The binder covers a patch of YajC, a preprotein translocase subunit from Betaproteobacteria, where hydrophobic strand residues and exposed backbone lie among charged side chains. Every structure and binding effect here is computed, not measured in a laboratory.

Target: MKYLIWVAVIFAVLWWIRQQRSGKRSPSFKKSKVPNVMLPCAHCGLHIPEKEAVFGKLLANGEPAPYCTQQHLQEHEGRT

Starting binder: SPFDEYMMEALYGSMRRLTRYIEQQGPVREAIMYLRANYYMLRDLMMRNPEYVEEDYIYMMDYARRIIEEYERNN

The two are predicted to dock like this:
Amino acid sequence: MKYLIWVAVIFAVLWWIRQQRSGKRSPSFKKSKVPNVMLPCAHCGLHIPEKEAVFGKLLANGEPAPYCTQQHLQEHEGRT
Amino acid sequence: SPFDEYMMEALYGSMRRLTRYIEQQGPVREAIMYLRANYYMLRDLMMRNPEYVEEDYIYMMDYARRIIEEYERNN
């Protein structure tokens, strides 16, 4: 019954201990790299925000195929 | 190394997209397989490169771990 508790504790402790040595951040760190990630739609090629993308089948590299709409997902993957 | 930092960011991004896929499409075996592989690779890189570890990686690792364990409990 140790499966989720020990994993979370180990990672939190190791990371927290290592980070205690540094209190400073990069001056330009306020720009988050997560919410502004753009992905090209696999059907039409339009670049869309990752948070707005609809994900279809997994590609061979383990990445889900991004689409700008569910319709493009079904048109592209239904066609193949 | 700068290559390791790049790889950590790439693994984090891949895990973020995989977890979004699982949220939208449900936990499928292939998605869990890739998520598990990325989880262990990112874990190893975080241990080797503590100076590049970001708080978002810690949260993603916990989230990914929960998804994987829930899948294995149900299958």
């Amino acid at each position: 019954m140790k499966y989720l508790i020990w994993v979370a504790v180990i990672f939190a402790v190791l990371w927290w201990i290592r980070q205690q040595r540094s209190g400073k951040r990069s001056p330009s760190f306020k720009k988050s790299k997560v919410p502004n990630v753009m992905l090209p739609c696999a059907h039409c090629g339009l670049h869309i925000p990752e948070k707005e993308a609809v994900f279809g089948k997994l590609l061979a590299n383990g990445e889900p195929a991004p689409y700008c709409t569910q319709q493009h997902l079904q048109e592209h993957e239904g066609r193949t | 190394s700068p290559f390791d930092e790049y790889m950590m960011e790439a693994l984090y991004g891949s895990m973020r997209r995989l977890t979004r896929y699982i949220e939208q499409q449900g936990p499928v075996r292939e998605a869990i397989m890739y998520l598990r592989a990325n989880y262990y690779m990112l874990r190893d890189l975080m241990m080797r490169n503590p100076e590049y570890v970001e708080e978002d990686y810690i949260y993603m690792m916990d989230y990914a771990r929960r998804i994987i364990e829930e899948y294995e409990r149900n299958n």

The binder's first helix lies across target Glu50, Phe55 and Glu63, and its second meets target Leu58. Swaps are always in the binder, and each candidate is compared with the parent sequence, the best design so far.

## Candidate 1

What is expected from aspartate in place of Glu9, with leucine in place of both Ala31 and Tyr34?

Prediction: Binding is likely impaired. Tyr34 packs against target Leu58 and hydrogen-bonds to the backbone of target Ala60, a bond leucine's side chain cannot make. With three swaps and no reliable pose, the cause is uncertain.

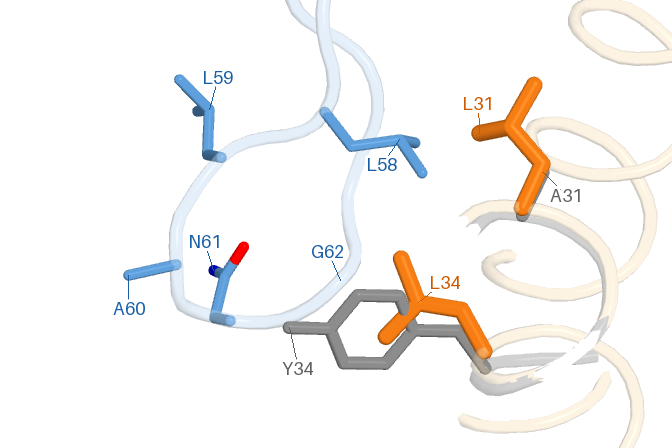
Leucines at 31 and 34 near target Leu58 and Ala60, with old side chains gray, new ones orange and target residues blue. In every panel, a dashed line is a polar contact in that particular model; the text counts only contacts that most of the models share.

## Candidate 2

Do methionine in place of Arg20 and lysine in place of Asn38 cost us anything?

Prediction: Yes, binding weakens. Arg20 hydrogen-bonds to the backbone of target Glu50 and Lys51, while Asn38 has no stable partner. The new pose is uncertain, and neither swap can be blamed alone.

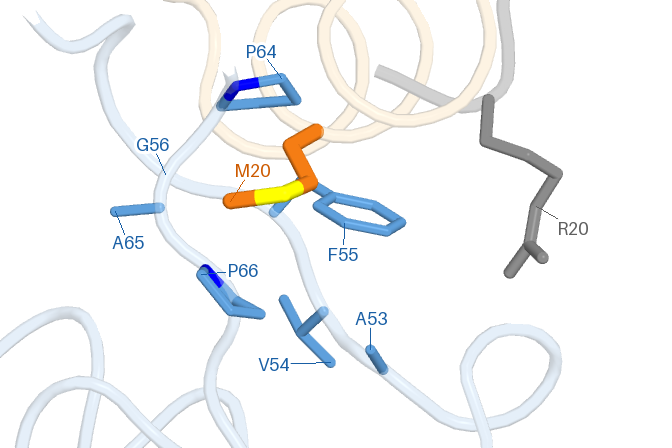
Methionine at 20 near target Phe55.

## Candidate 3

What happens with alanine in place of Glu30?

Prediction: Binding gets weaker, with no dependable pose. Glu30 rests against target Leu58, and alanine may be too short to cover it.

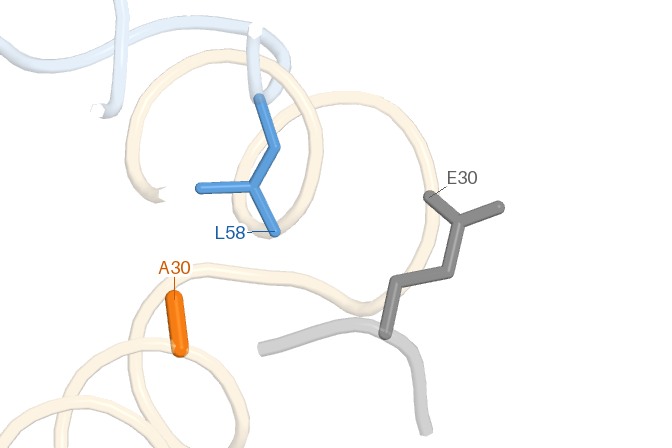
Alanine at 30 near target Leu58.

## Candidate 4

Is it bad news to put phenylalanine in place of Tyr12, and asparagine in place of both Ala31 and Asp62?

Prediction: Yes, bad news. Tyr12 leans on target Val34, Ala31 grazes target Leu58, and Asp62 makes no lasting contact. Without a trustworthy pose, the contacts offer no explanation.

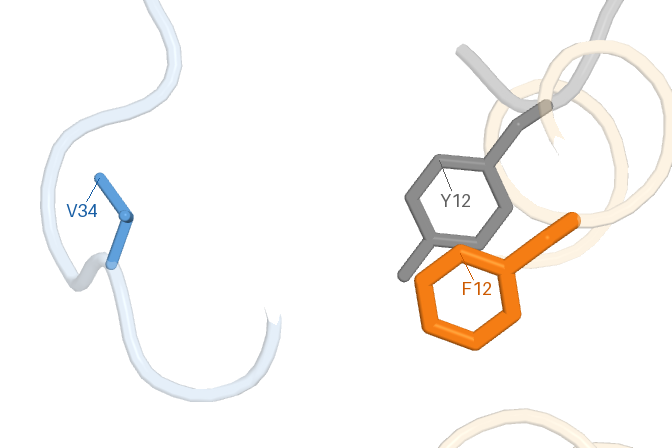
Phenylalanine at 12 near target Val34.

## Candidate 5

Does tyrosine in place of Ser14 raise binding?

Prediction: No, binding is flat. Serine hydrogen-bonds to target Glu63; tyrosine instead packs there and bonds to the backbone of target Gly62. The binder shifts, and Arg16 and Arg17 lose some packing, perhaps cancelling any gain.

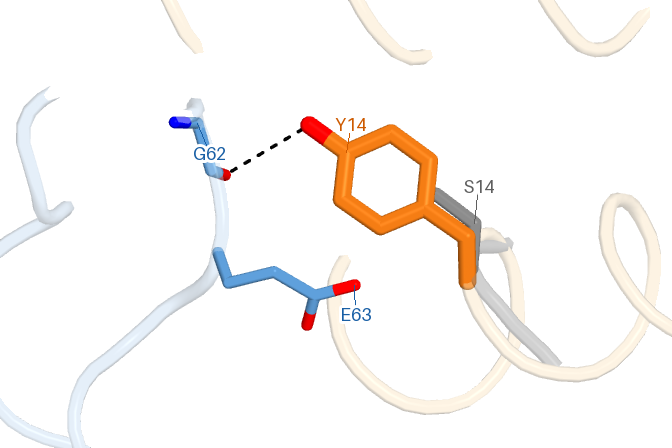
Tyrosine at 14 near target Gly62 and Glu63.

## Candidate 6

What should we expect from leucine in place of Arg16, glutamine in place of Val53 and glycine in place of Glu55?

Prediction: Binding is likely impaired, and the pose is unresolved. Of the three, only Arg16 has steady contacts, including a salt bridge to target Glu50 that leucine cannot form. Glycine might also loosen the third helix.

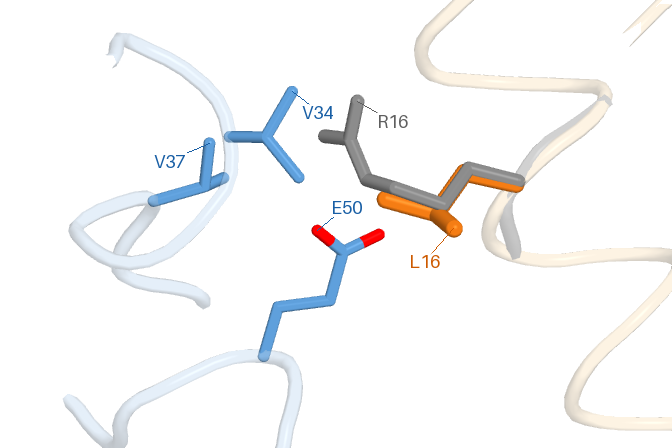
Leucine at 16 near target Val34 and Glu50.

## Candidate 7

Is there a cost to serine in place of Ala37?

Prediction: No, binding holds. Neither side chain engages the target. Tyr12 and Arg16 lose their packing on target Val34, suggesting that this contact is dispensable.

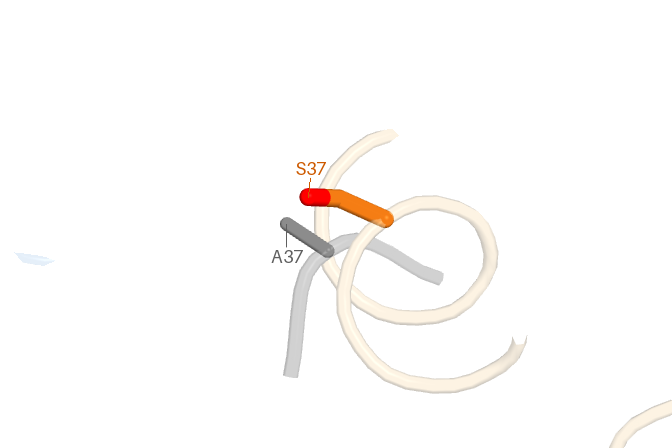
Serine at 37, with no target residue near enough to draw.

## Candidate 8

What follows from glycine in place of Arg16, serine in place of Glu54 and tryptophan in place of Arg73?

Prediction: Binding gets weaker, with no convincing pose. Arg73 has no regular partner, but Arg16 pairs with target Glu50 and Glu54 with target Lys33. Removing both charges plausibly hurts.

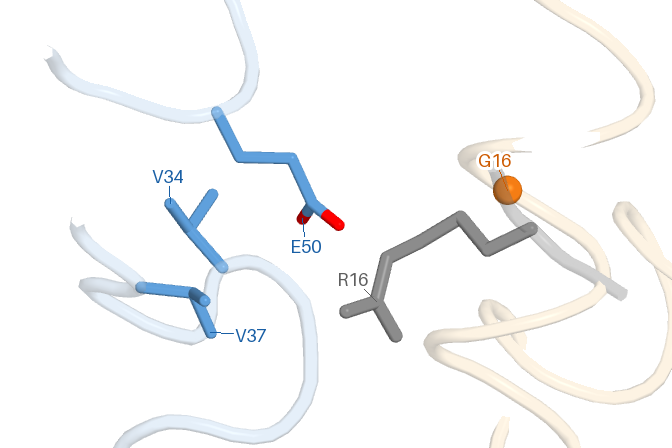
Glycine at 16 near target Val34 and Glu50.

## Candidate 9

Are phenylalanine in place of Arg17, aspartate in place of Glu30 and methionine in place of Glu55 bad news?

Prediction: They are, and the pose is in doubt. Arg17 bridges target Glu50 and Glu63 while lying against target Phe55 and Pro64. An aromatic ring could pack but cannot pair with acids. Shortening Glu30 beside target Leu58 may also contribute.

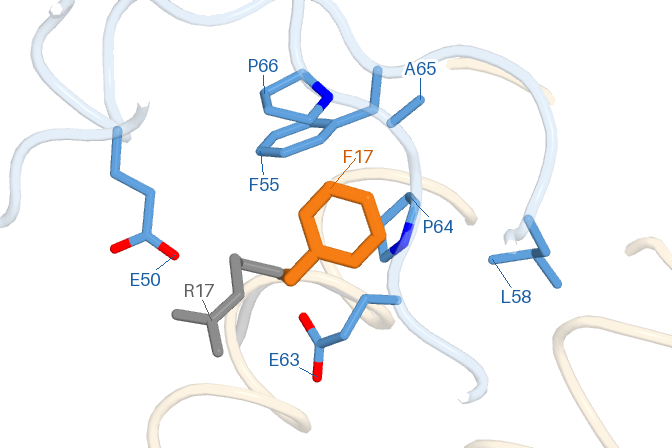
Phenylalanine at 17 near target Glu50, Phe55 and Glu63.

## Candidate 10

Do leucine in place of Glu30 and isoleucine in place of Asp56 raise binding?

Prediction: No, they lower it, leaving no reliable pose. Leucine might seem suited to target Leu58, and Asp56 only brushes target Val34. Glutamate may offer something besides packing, though the second swap clouds that inference.

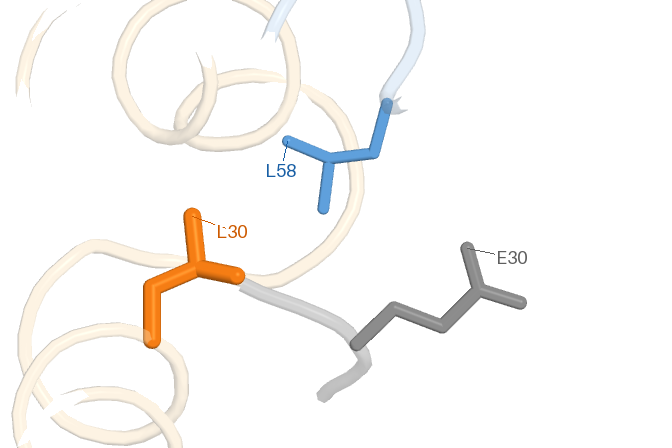
Leucine at 30 near target Leu58.

## Candidate 11

What is the expected effect of glutamate in place of Phe3?

Prediction: Binding is likely comparable. The pose moves, but this position near the binder's start has no steady target contact with either residue.

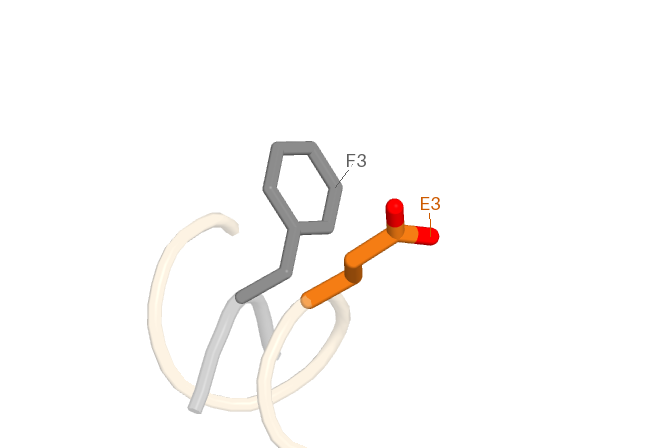
Glutamate at 3, with no target residue near enough to draw.

## Candidate 12

Do we pay for arginine in place of both Gly13 and Gln25, with lysine in place of Arg20?

Prediction: Yes, binding weakens, and no pose is dependable. Gly13 sits just beside target Glu50, where arginine might crowd the interface. The other swaps may disturb hydrogen bonds from Arg20 and Gln25 to the target backbone.

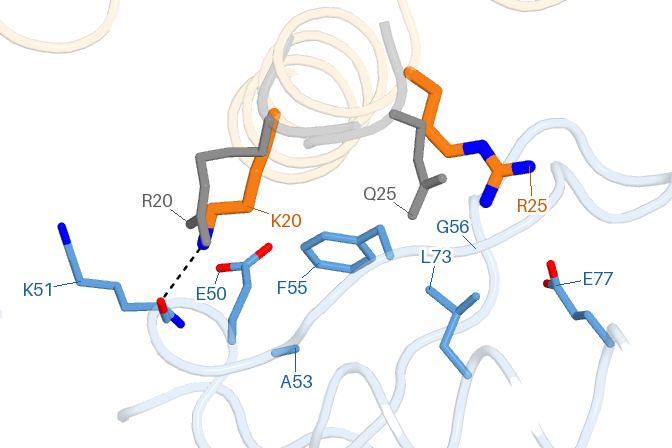
Lysine at 20 and arginine at 25 near target Lys51 and Phe55.

## Candidate 13

What happens with aspartate in place of Glu9, this time alone?

Prediction: Binding is roughly unchanged. The binder shifts, and the shorter acid loses the salt bridge to target Lys33. That bridge seems expendable, which points toward the leucines in candidate 1.

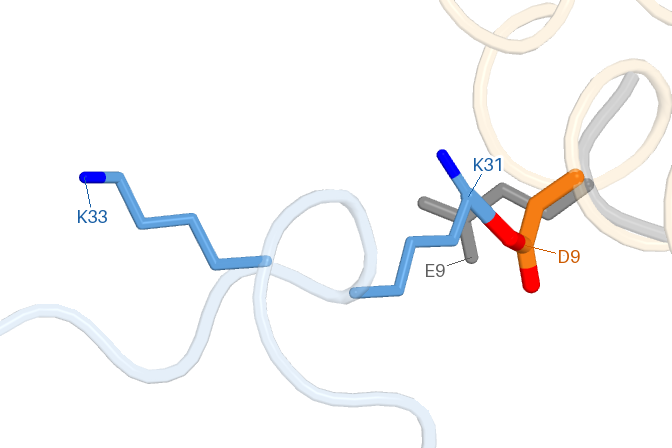
Aspartate at 9 near target Lys31 and Lys33.

## Candidate 14

Is it bad news to have isoleucine in place of Arg65, tyrosine in place of Glu69 and leucine in place of Arg73?

Prediction: Neither good nor bad. Although the pose shifts, these third-helix positions hold no target contact before or after. The parent sequence is still the starting binder.

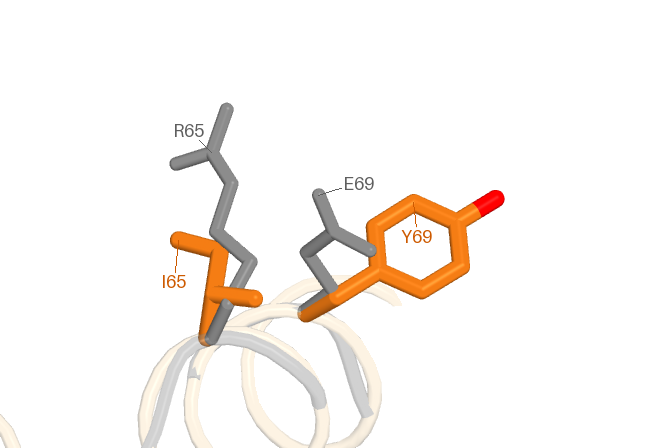
Isoleucine at 65 and tyrosine at 69, with no target residue near enough to draw.

## Candidate 15

Does binding rise with glutamate in place of Tyr6, aspartate in place of Val28 and lysine in place of Asn38?

Prediction: It does, by a large margin, and this becomes the parent sequence. Unlike the shorter asparagine, Lys38 reaches the backbone of target Asn61. The binder resettles, bringing Leu18 onto target Leu58, while the new acids find no steady partner. Lysine is a tempting explanation, but it is never tested alone and also appears in the weaker candidate 2.

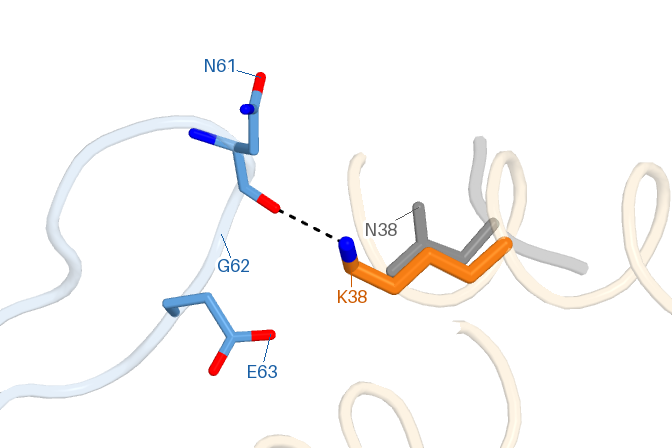
Lysine at 38 near target Asn61, Gly62 and Glu63.

## Candidate 16

What is expected from glutamine in place of Glu9 and proline in place of Lys38?

Prediction: Binding is likely much impaired. The salt bridge to target Lys33 and the hydrogen bond to target Asn61 both vanish. Since candidate 13 tolerates losing that bridge, suspicion falls on proline, which may also distort the second helix.

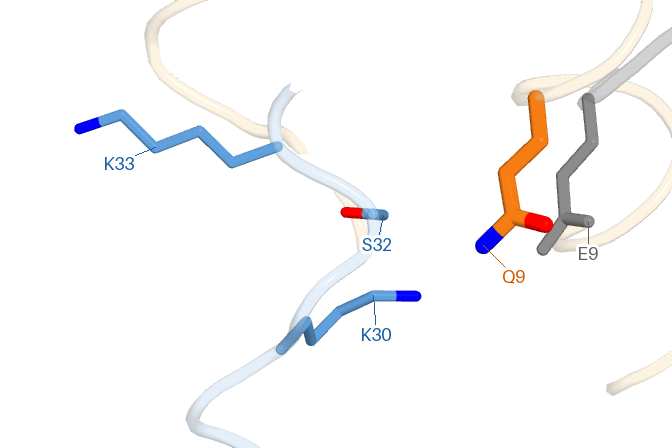
Glutamine at 9 near target Lys33.

## Candidate 17

Does histidine in place of Ala31 cost us anything?

Prediction: No, it gains binding and is carried forward. Alanine hardly reaches target Leu58; histidine packs against target Lys57 and Leu58 and hydrogen-bonds to the backbone of target Gly56. As the pose adjusts, Gln25 bonds to target Gln70. A flat, polar ring seems to suit this strand, whereas leucine and asparagine appear here only in weaker combinations.

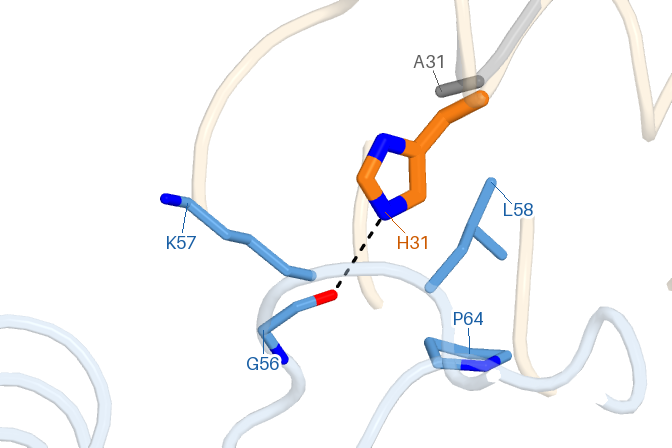
Histidine at 31 near target Gly56, Lys57 and Leu58.

## Candidate 18

What happens with methionine in place of Arg20 and aspartate in place of Glu54?

Prediction: Binding improves, and both swaps join the parent sequence. Methionine gives up arginine's hydrogen bond to the backbone of target Glu50, but its flexible, nonpolar chain covers target Lys51 as well as Phe55. Aspartate keeps the bridge to target Lys33, and the shifted Lys38 bonds to the backbone of target Gly62. The credit cannot be divided, and the contrast with candidate 2 suggests that the surrounding sequence matters.

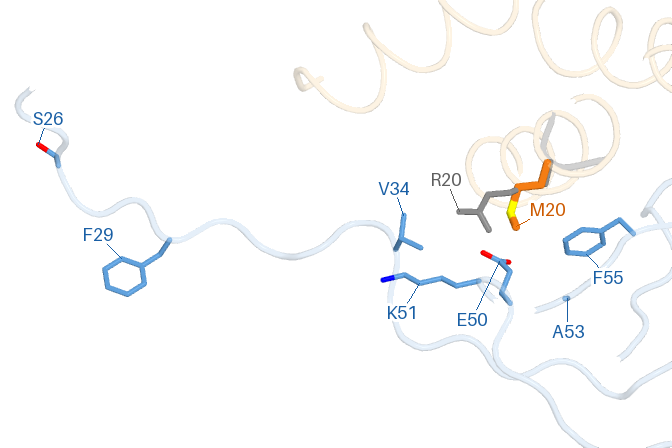
Methionine at 20 near target Lys51 and Phe55.

## Candidate 19

Are proline in place of Ser14 and lysine in place of Arg16 bad news?

Prediction: Yes, very bad news. Lysine preserves the salt bridge to target Glu50, but proline trades serine's hydrogen bond to target Glu63 for packing. The binder moves, and Lys38 loses its links to target Gly62 and Glu63. Since tyrosine is tolerated at 14, proline may hurt by bending the helix, though it is not tested alone.

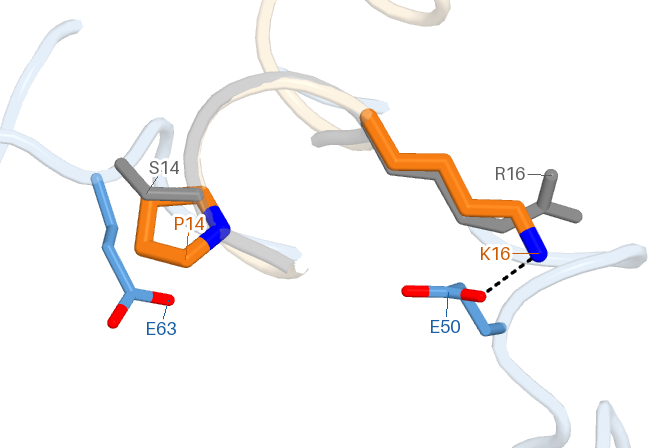
Proline at 14 and lysine at 16 near target Glu50 and Glu63.

## What this target wants

The best design is candidate 18, which combines the swaps of candidates 15, 17 and 18. It has a confidently modelled interface and far better predicted binding than the start.

Final binder: SPFDEEMMEALYGSMRRLTMYIEQQGPDREHIMYLRAKYYMLRDLMMRNPEYVDEDYIYMMDYARRIIEEYERNN

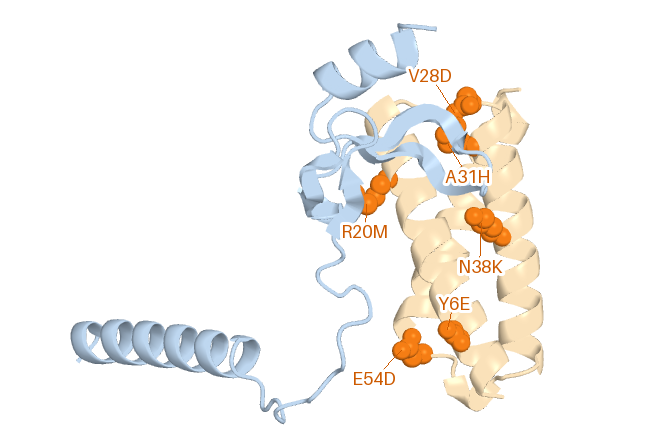
The final complex, with the target pale blue, the binder pale orange and the changed side chains as orange spheres.

The predictions favor positive charges facing the target's acids: Arg16 at target Glu50, Lys38 at target Glu63, and Arg17 between both. An acid at binder position 54 answers target Lys33.

Along the target's strands, they favor substantial packing side chains, with Met20 and Tyr21 on target Phe55, Leu18 on target Pro64, and His31 and Tyr34 on target Leu58. Hydrogen bonds complete the modelled fit, from Gln24 and His31 to the target backbone, Ser14 to target Glu63, and Gln25 to target Gln70. Histidine at 31 is the only predicted gain traced to a single swap.

Binder positions 3, 37, 65, 69 and 73 appear tolerant. The predictions argue against prolines in the contacting helices and against stripping the charge from Arg16 or Arg17, though that evidence comes from combined swaps. They also disfavor trimming Glu30 to alanine, at least in the starting binder.